# Fitting a minibinder to the strands and loops of a TNase-like protein

A surface made of strands and loops poses a mixed chemical problem. Its nonpolar side chains can be shielded from water, but any polar group buried with them needs a new hydrogen-bond partner. Here that surface belongs to a TNase-like domain-containing protein from unclassified Candidatus Gastranaerophilales, and the binder is a helical minibinder of 73 residues.

The target sequence, possibly one domain of the protein: MKTKLLLCFFSLLFISQYAFCTPLLPVDFEYVVDGDTIQVNSNKSSYRVRLYGIDCFEAKQNNRSAKQAKYFNITEDQVVCKGIKAREILKDKIGQQQKLFLKVYSVDHYGRMIAEPYITDFLFFKTNLSKYMNKSGLCSTYVWKGMKTKN

The starting binder: QGRRTQIEFARIVLERVRQAPNKDSPSVQKVIAGLERIIASDPNEPITKEEDDLLRRVGRKALQGGKIEVDDQ

Backbone model:
Amino acid sequence: MKTKLLLCFFSLLFISQYAFCTPLLPVDFEYVVDGDTIQVNSNKSSYRVRLYGIDCFEAKQNNRSAKQAKYFNITEDQVVCKGIKAREILKDKIGQQQKLFLKVYSVDHYGRMIAEPYITDFLFFKTNLSKYMNKSGLCSTYVWKGMKTKN
Amino acid sequence: QGRRTQIEFARIVLERVRQAPNKDSPSVQKVIAGLERIIASDPNEPITKEEDDLLRRVGRKALQGGKIEVDDQ
Repeated sequence: MKTKLLLCFFSLLFISQYAFCTPLLPVDFEYVVDGDTIQVNSNKSSYRVRLYGIDCFEAKQNNRSAKQAKYFNITEDQVVCKGIKAREILKDKIGQQQKLFLKVYSVDHYGRMIAEPYITDFLFFKTNLSKYMNKSGLCSTYVWKGMKTKN
Repeated sequence: QGRRTQIEFARIVLERVRQAPNKDSPSVQKVIAGLERIIASDPNEPITKEEDDLLRRVGRKALQGGKIEVDDQ
């Protein structure tokens, strides 16, 4: 009994030690492309970051905005209007910050870094921009079927 | 379309692989060499399928933390 309890305790300690947070990658912010895409720079290379875990309304008419219009039973113009709002919400949240911090997940076939960007907010707290944009109601967590967007 | 983002991703992955407890194993050293070749390549050339597969396979494992598990090739 004691030996099994001690082993469990040590296992929890080792699991805790292995559960280190992934280091955040500092990058220079360049500009917002749309509600789920930004441009950044690091190591003298400029590249796009796709905000991990969300999918925002498109800010222009394309094949994807047409699919969103069908899925949500709204017009393509309404999709684009929501996409422009999402872009502006992200621009306003980032404001004048020159640095972002990325939690990187992958790179896609189109050459975008898939990541959660963080900004330093009030009193040195970091805000996860993917989660912030999810709260906007203009982006959803990759579950379109059966999911309703608030707006 | 170049490989600039893939090179930056390879740098991130390489940093994590070099910190792995099993970094000195032959399999992990082969991965390190592959990542170093991608980083040193021409950024204007498109990524090859073999290079893309390497980045996806190793990136998934490296970003989990801990040991780098590499399948024998």

Every structure, gain, loss and neutral effect described here is a computational estimate, not a measurement. Each candidate is built from and compared with the template, the best design so far. Replacements are always in the binder, and target residues are identified as such.

## Helices 1 and 3

What do G2R and Q6V in helix 1, D42K in a loop and R56L in helix 3 do together? The predicted effect is negative. R56 hydrogen-bonds to target H109 and the backbone of target V107, which leucine's side chain cannot do. V6 only grazes V107, the pose shifts, and binder D52 loses its bond to H109. R2 gains a bond to the backbone of target D108, apparently too little compensation, while position 42 stays out of contact.

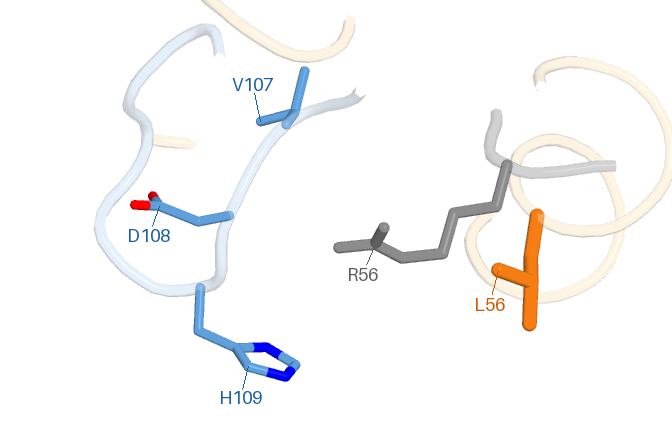
R56L beside target V107, D108 and H109, with the old side chain gray, the new one orange and target residues blue. Here and below, any dashes link polar atoms that lie close in one sampled model; the text goes by what most predictions agree on, which may be fewer bonds.

How does the starting template respond to Q1I, F9A, I12V and R56K? This candidate is predicted to bind far more weakly, and it has no reliable pose. In the template, F9 lies against target V104, S106, V107 and M113, and I12 against target L25 and V104. Shrinking both plausibly hollows out a nonpolar patch, although the change at 56 may contribute.

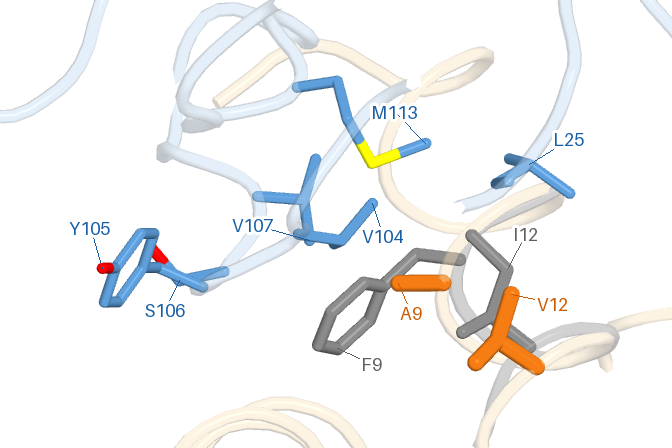
F9A and I12V, overlaid on the earlier pose, with target L25, V104, V107 and M113.

What about Q6L, I7K, F9Y and R56S? The set is predicted to be very damaging, leaving the binder's placement uncertain. Tyrosine preserves the ring at 9, and I7 has no steady contact to lose. Serine may be too short to reach R56's partners, but no single replacement can be blamed.

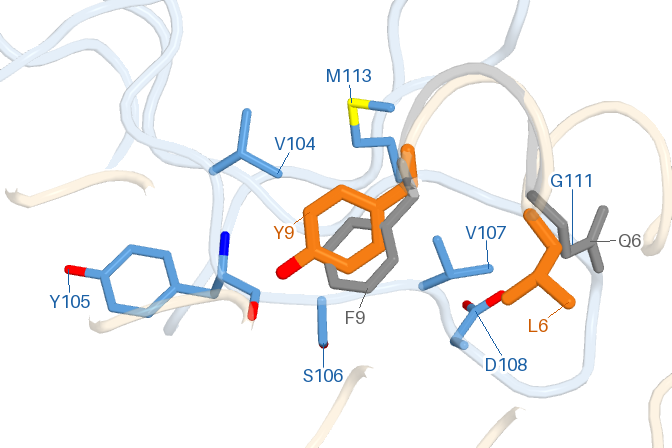
F9Y and Q6L near target V104, S106, V107 and M113.

What happens with just G2S and R56A? The predicted effect is strongly negative, and no dependable pose emerges. G2 makes no lasting contact, so the likelier cause is that alanine cannot supply R56's hydrogen bonds.

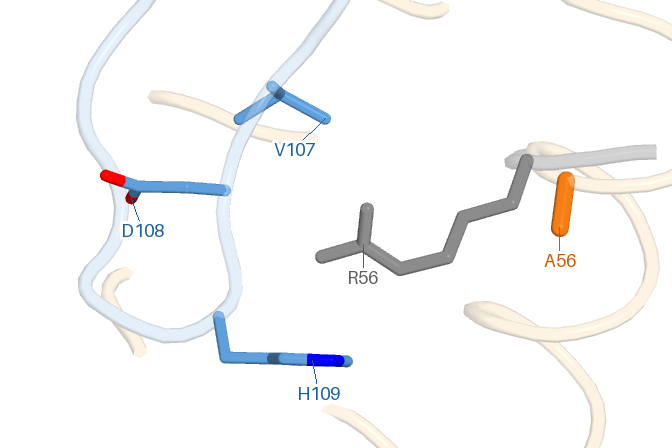
R56A, overlaid on the earlier pose, with target V107, D108 and H109.

How do Q6N, I12L, D52L and R56F fare? Predicted binding is much weaker, with no trustworthy pose. The first pair alters side chains that rest on target V107, L25 and V104. The second removes helix 3's polar partners for target H109, perhaps the greater chemical loss.

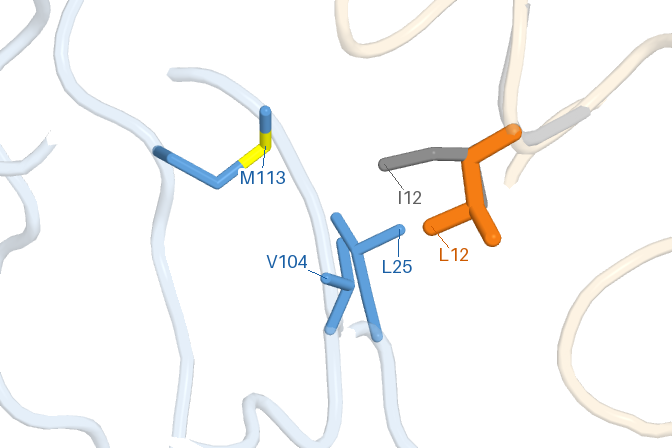
I12L, overlaid on the earlier pose, with target L25, V104 and M113.

## The face of helix 1

What follows from E8R with R56M? The pair is predicted to be highly damaging, and the model cannot settle on a placement. E8 hydrogen-bonds to target N43 and lies along target S45 and Y47. Arginine reverses its charge and offers donors in place of acceptors, while methionine gives up the bonding at 56, so either could be responsible.

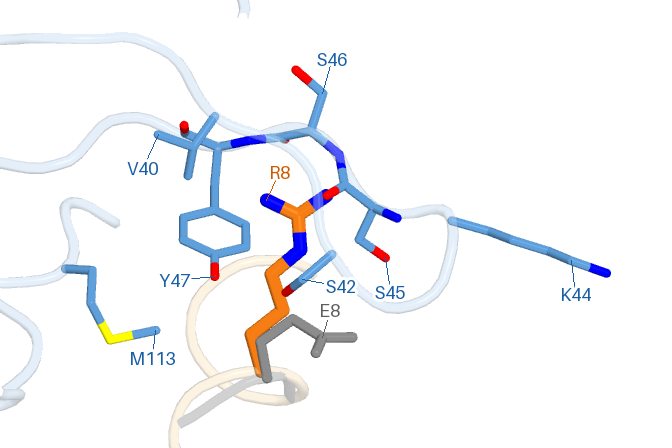
E8R, overlaid on the earlier pose, with target S42, S45 and Y47.

What is the effect of Q6T and F9K? This candidate is predicted to bind far more weakly and lacks a reliable pose. Lysine would bring a charge to where the F9 ring covers target V104, V107 and M113, which is probably costly. Threonine also shortens the neighbour resting on V107.

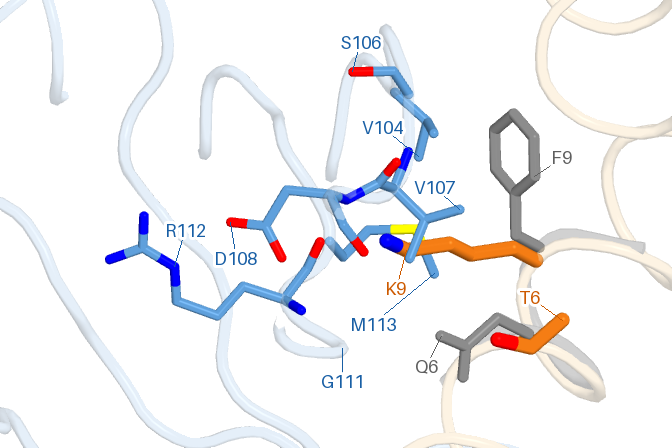
F9K and Q6T, overlaid on the earlier pose, with target V104, V107 and M113.

How do Q6E and E8D combine with L63P in helix 3? The predicted effect is sharply negative, with placement unresolved. Aspartate keeps E8's charge but has less reach. Proline tends to break helices, and here it displaces a leucine that touches target V104 and Y105.

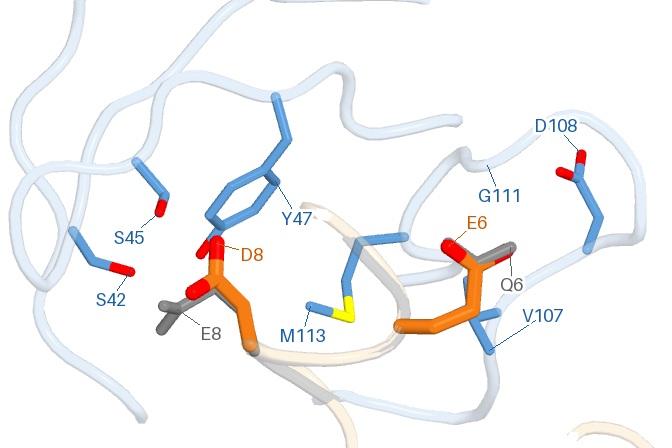
E8D and Q6E, overlaid on the earlier pose, with target S45, Y47 and V107.

What does pairing E8S with F9Y give? It is predicted to be very damaging, and the pose is again uncertain. Serine may fall short of target N43, which E8 reaches, but this pair cannot separate that loss from the hydroxyl added at 9.

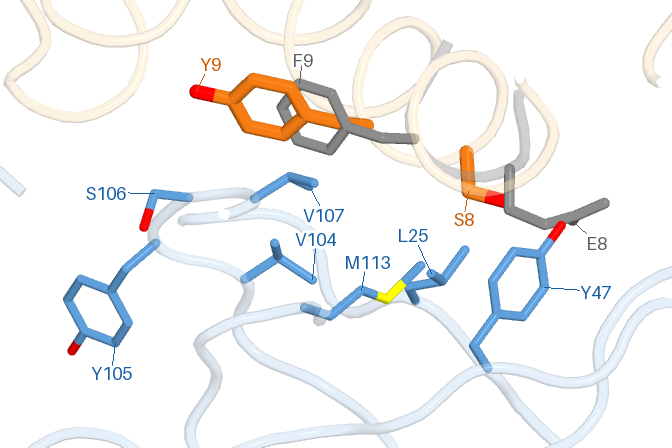
F9Y and E8S near target Y47, V104, V107 and M113.

What about F9Y, I12F and R16I, all along helix 1? This candidate is predicted to bind more tightly and becomes the template. Y9 keeps the contacts of F9, so tyrosine alone is unlikely to explain the earlier setbacks. F12 retains target L25 and V104 and adds target P23, which I16 also touches where R16 had no steady partner. Binder E8 gains a bond to target S42. Broader nonpolar coverage may explain the gain.

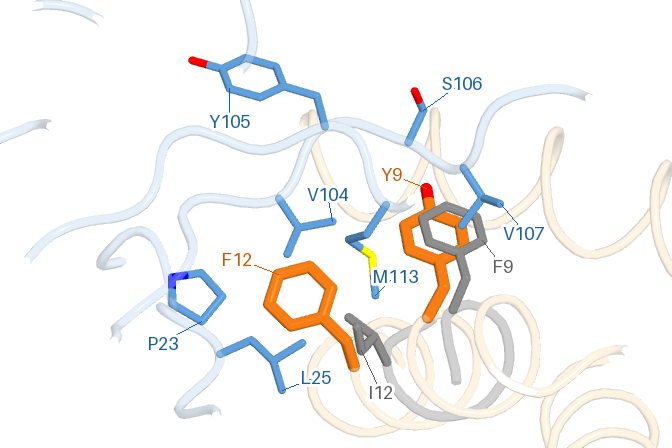
F9Y and I12F with target P23, L25, V104 and M113.

## The C-terminal loop and the interface rim

What happens with G65L at the end of helix 3 and I68W in the loop beyond? The pair is predicted to be advantageous and is carried forward. Neither old residue has a steady contact. In a shifted pose, L65 meets target F20, and W68 spreads over target T22, P23, L24, K103 and V104, a surface that seems to suit a broad ring. Binder K67 forms a backbone-to-backbone bond with T22, and binder V70 reaches target L24 and Y118, though I16 leaves P23.

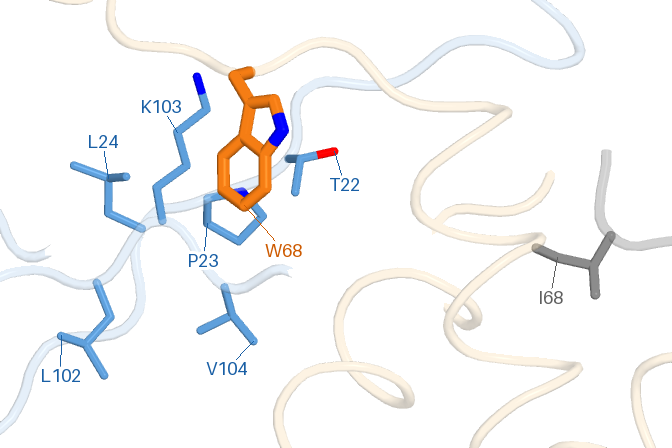
I68W with target T22, P23, L24, K103 and V104, the old binder overlaid on the new pose.

How does this template take L65G, K67I and W68I? The predicted effect is negative. The pose moves, G65 hardly reaches target F20, and positions 67, 68 and 70 lose their contacts, including K67's backbone bonds to target F20 and T22. Restoring the old residues at 65 and 68 appears to release the loop.

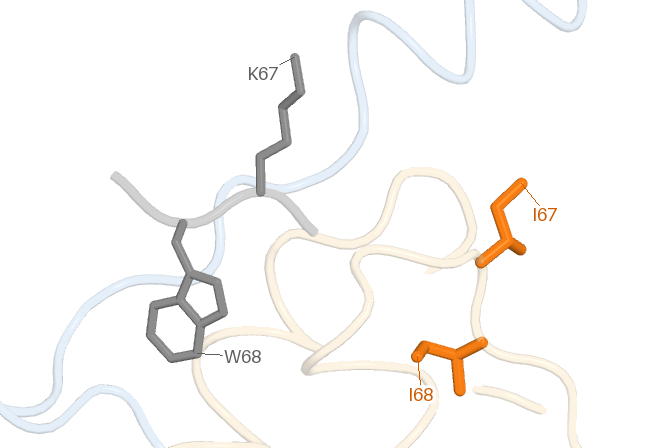
W68I and K67I, the old binder overlaid on the new pose, with no target residue near enough to draw.

What do G2I in helix 1 and L55V in helix 3 do? They are predicted to be severely damaging, and no credible pose remains. Neither position steadily touches the target in the template, so contacts do not explain this. Valine's modest helix propensity is one possibility.

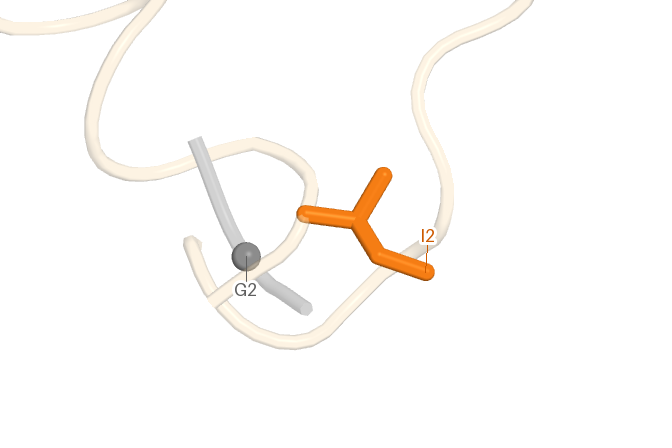
G2I, with no target residue near enough to draw.

And L63Q with E69D and Q73N in the loop? Much weaker binding is predicted, without a settled pose. Glutamine makes the contact with target Y105 more polar, and aspartate shortens the side chain that forms a salt bridge with target K4. Q73 only brushes target N128 and K131, so it seems a less likely cause.

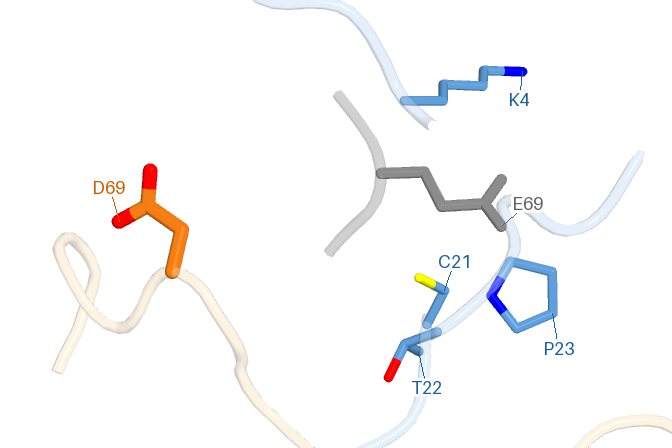
E69D, overlaid on the earlier pose, with target K4, C21, T22 and P23.

What comes of F12W with G66S and E69I in the loop? The predicted effect is strongly negative. W12 keeps target V104 but trades F12's packing on target T22 and P23 for a bond to the P23 backbone. I69 gives up the salt bridge to target K4 and rests on T22, to which S66 now hydrogen-bonds. The new bonds evidently do not ensure a gain, and the contacts only partly explain so large a drop.

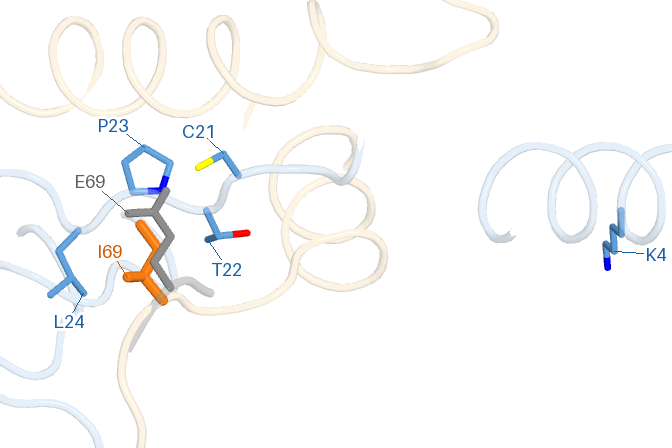
E69I near target K4, C21, T22, P23 and L24.

How do E8A, E69Q and D72T fare? This candidate is predicted to bind far more weakly, and its placement is unreliable. Each replacement removes an acid: E8 bonds to target S42 and N43, while E69 and D72 pair with target K4 and K103. Any of these losses may matter.

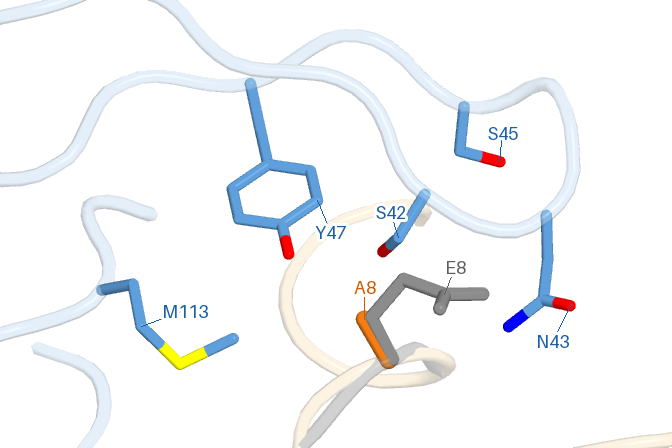
E8A, overlaid on the earlier pose, with target S42, N43, S45 and Y47.

## The helices and their adjoining loop

What results from G2I, Q6Y, V31A in helix 2 and R56H? The predicted effect is positive, and this becomes the template. I2 packs against target Y110 and G111, where glycine had no steady contact, making G2I alone a doubtful cause of the earlier drop. Y6 stays on target V107, and position 31 remains out of contact. H56 keeps the bond to the V107 backbone and adds one to target S106. Histidine seems to suit this polar spot, though the credit cannot be divided.

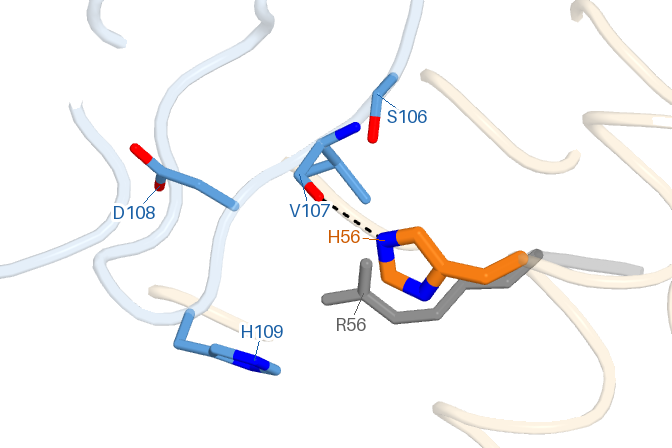
R56H with target S106, V107, D108 and H109.

What about K67M and D72V in the loop? Binding is predicted to weaken. The pose shifts, position 67 loses its backbone bonds to target F20 and T22, and binder I16 leaves F20. V72 loses D72's faint contact with target Y118, N128 and K131. Methionine has the same backbone groups as lysine, so the effect is presumably indirect, through the loop's shape.

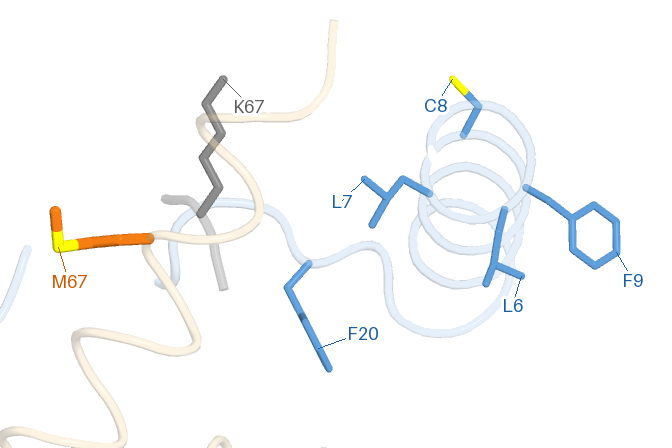
K67M near target L6, L7, C8, F9 and F20.

How do Y9Q and E69H affect the template? They are predicted to be very damaging, leaving no dependable pose. E69 now only skims target C21 through L24, whereas Y9 covers target V104, S106, V107 and M113. Losing that ring is the likelier cause, in line with the candidates carrying alanine or lysine there.

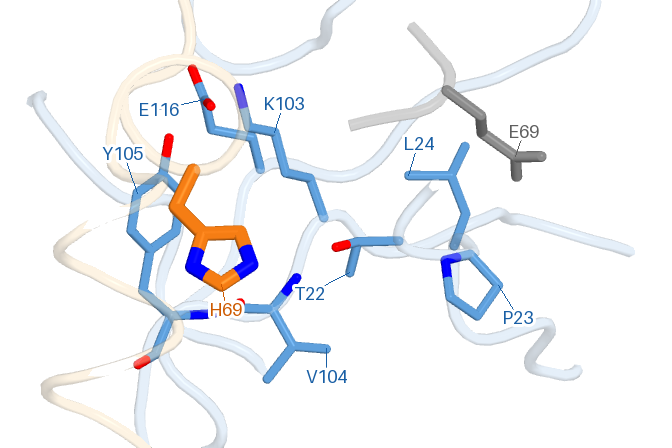
E69H, overlaid on the earlier pose, with target T22, P23, L24 and K103.

## The whole interface

The best design carries G2I, Q6Y, F9Y, I12F, R16I, V31A, R56H, G65L and I68W. It is predicted to bind far more tightly than the start, with a confidently modelled interface.

Its sequence: QIRRTYIEYARFVLEIVRQAPNKDSPSVQKAIAGLERIIASDPNEPITKEEDDLLHRVGRKALQLGKWEVDDQ

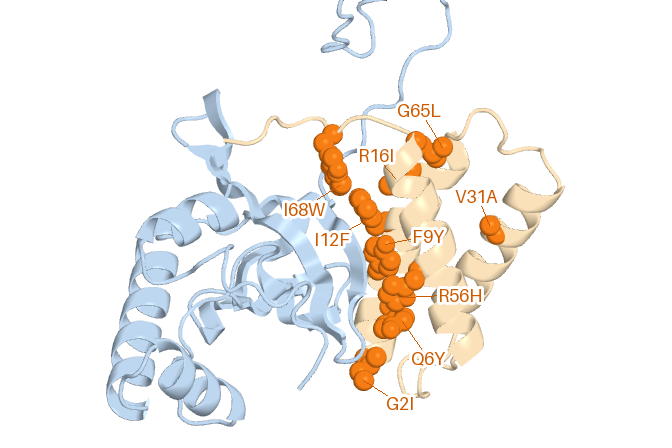
The final complex, with the target pale blue, the binder pale orange and side chains that differ from the start as orange spheres.

The predictions favor aromatic rings at binder positions 9 and 12, over target L25, V104, V107 and M113, and tryptophan at 68, across target T22 to L24, K103 and V104. Nonpolar I2, I16, L63 and V70 extend the coverage, and Y6 rests on target V107.

They also favor well-placed polar groups: glutamate at 8 for target S42 and N43, histidine or arginine at 56 for the target V107 backbone, and lysine at 67, whose backbone pairs with target F20 and T22. Binder T5, never varied, bonds to the backbone of target G111.

The predictions argue against small or nonaromatic polar residues at 9, nonpolar residues at 56 or 67, tryptophan at 12, and replacing E8, L63 or E69. Because replacements always come in groups, these preferences remain inferences about each position.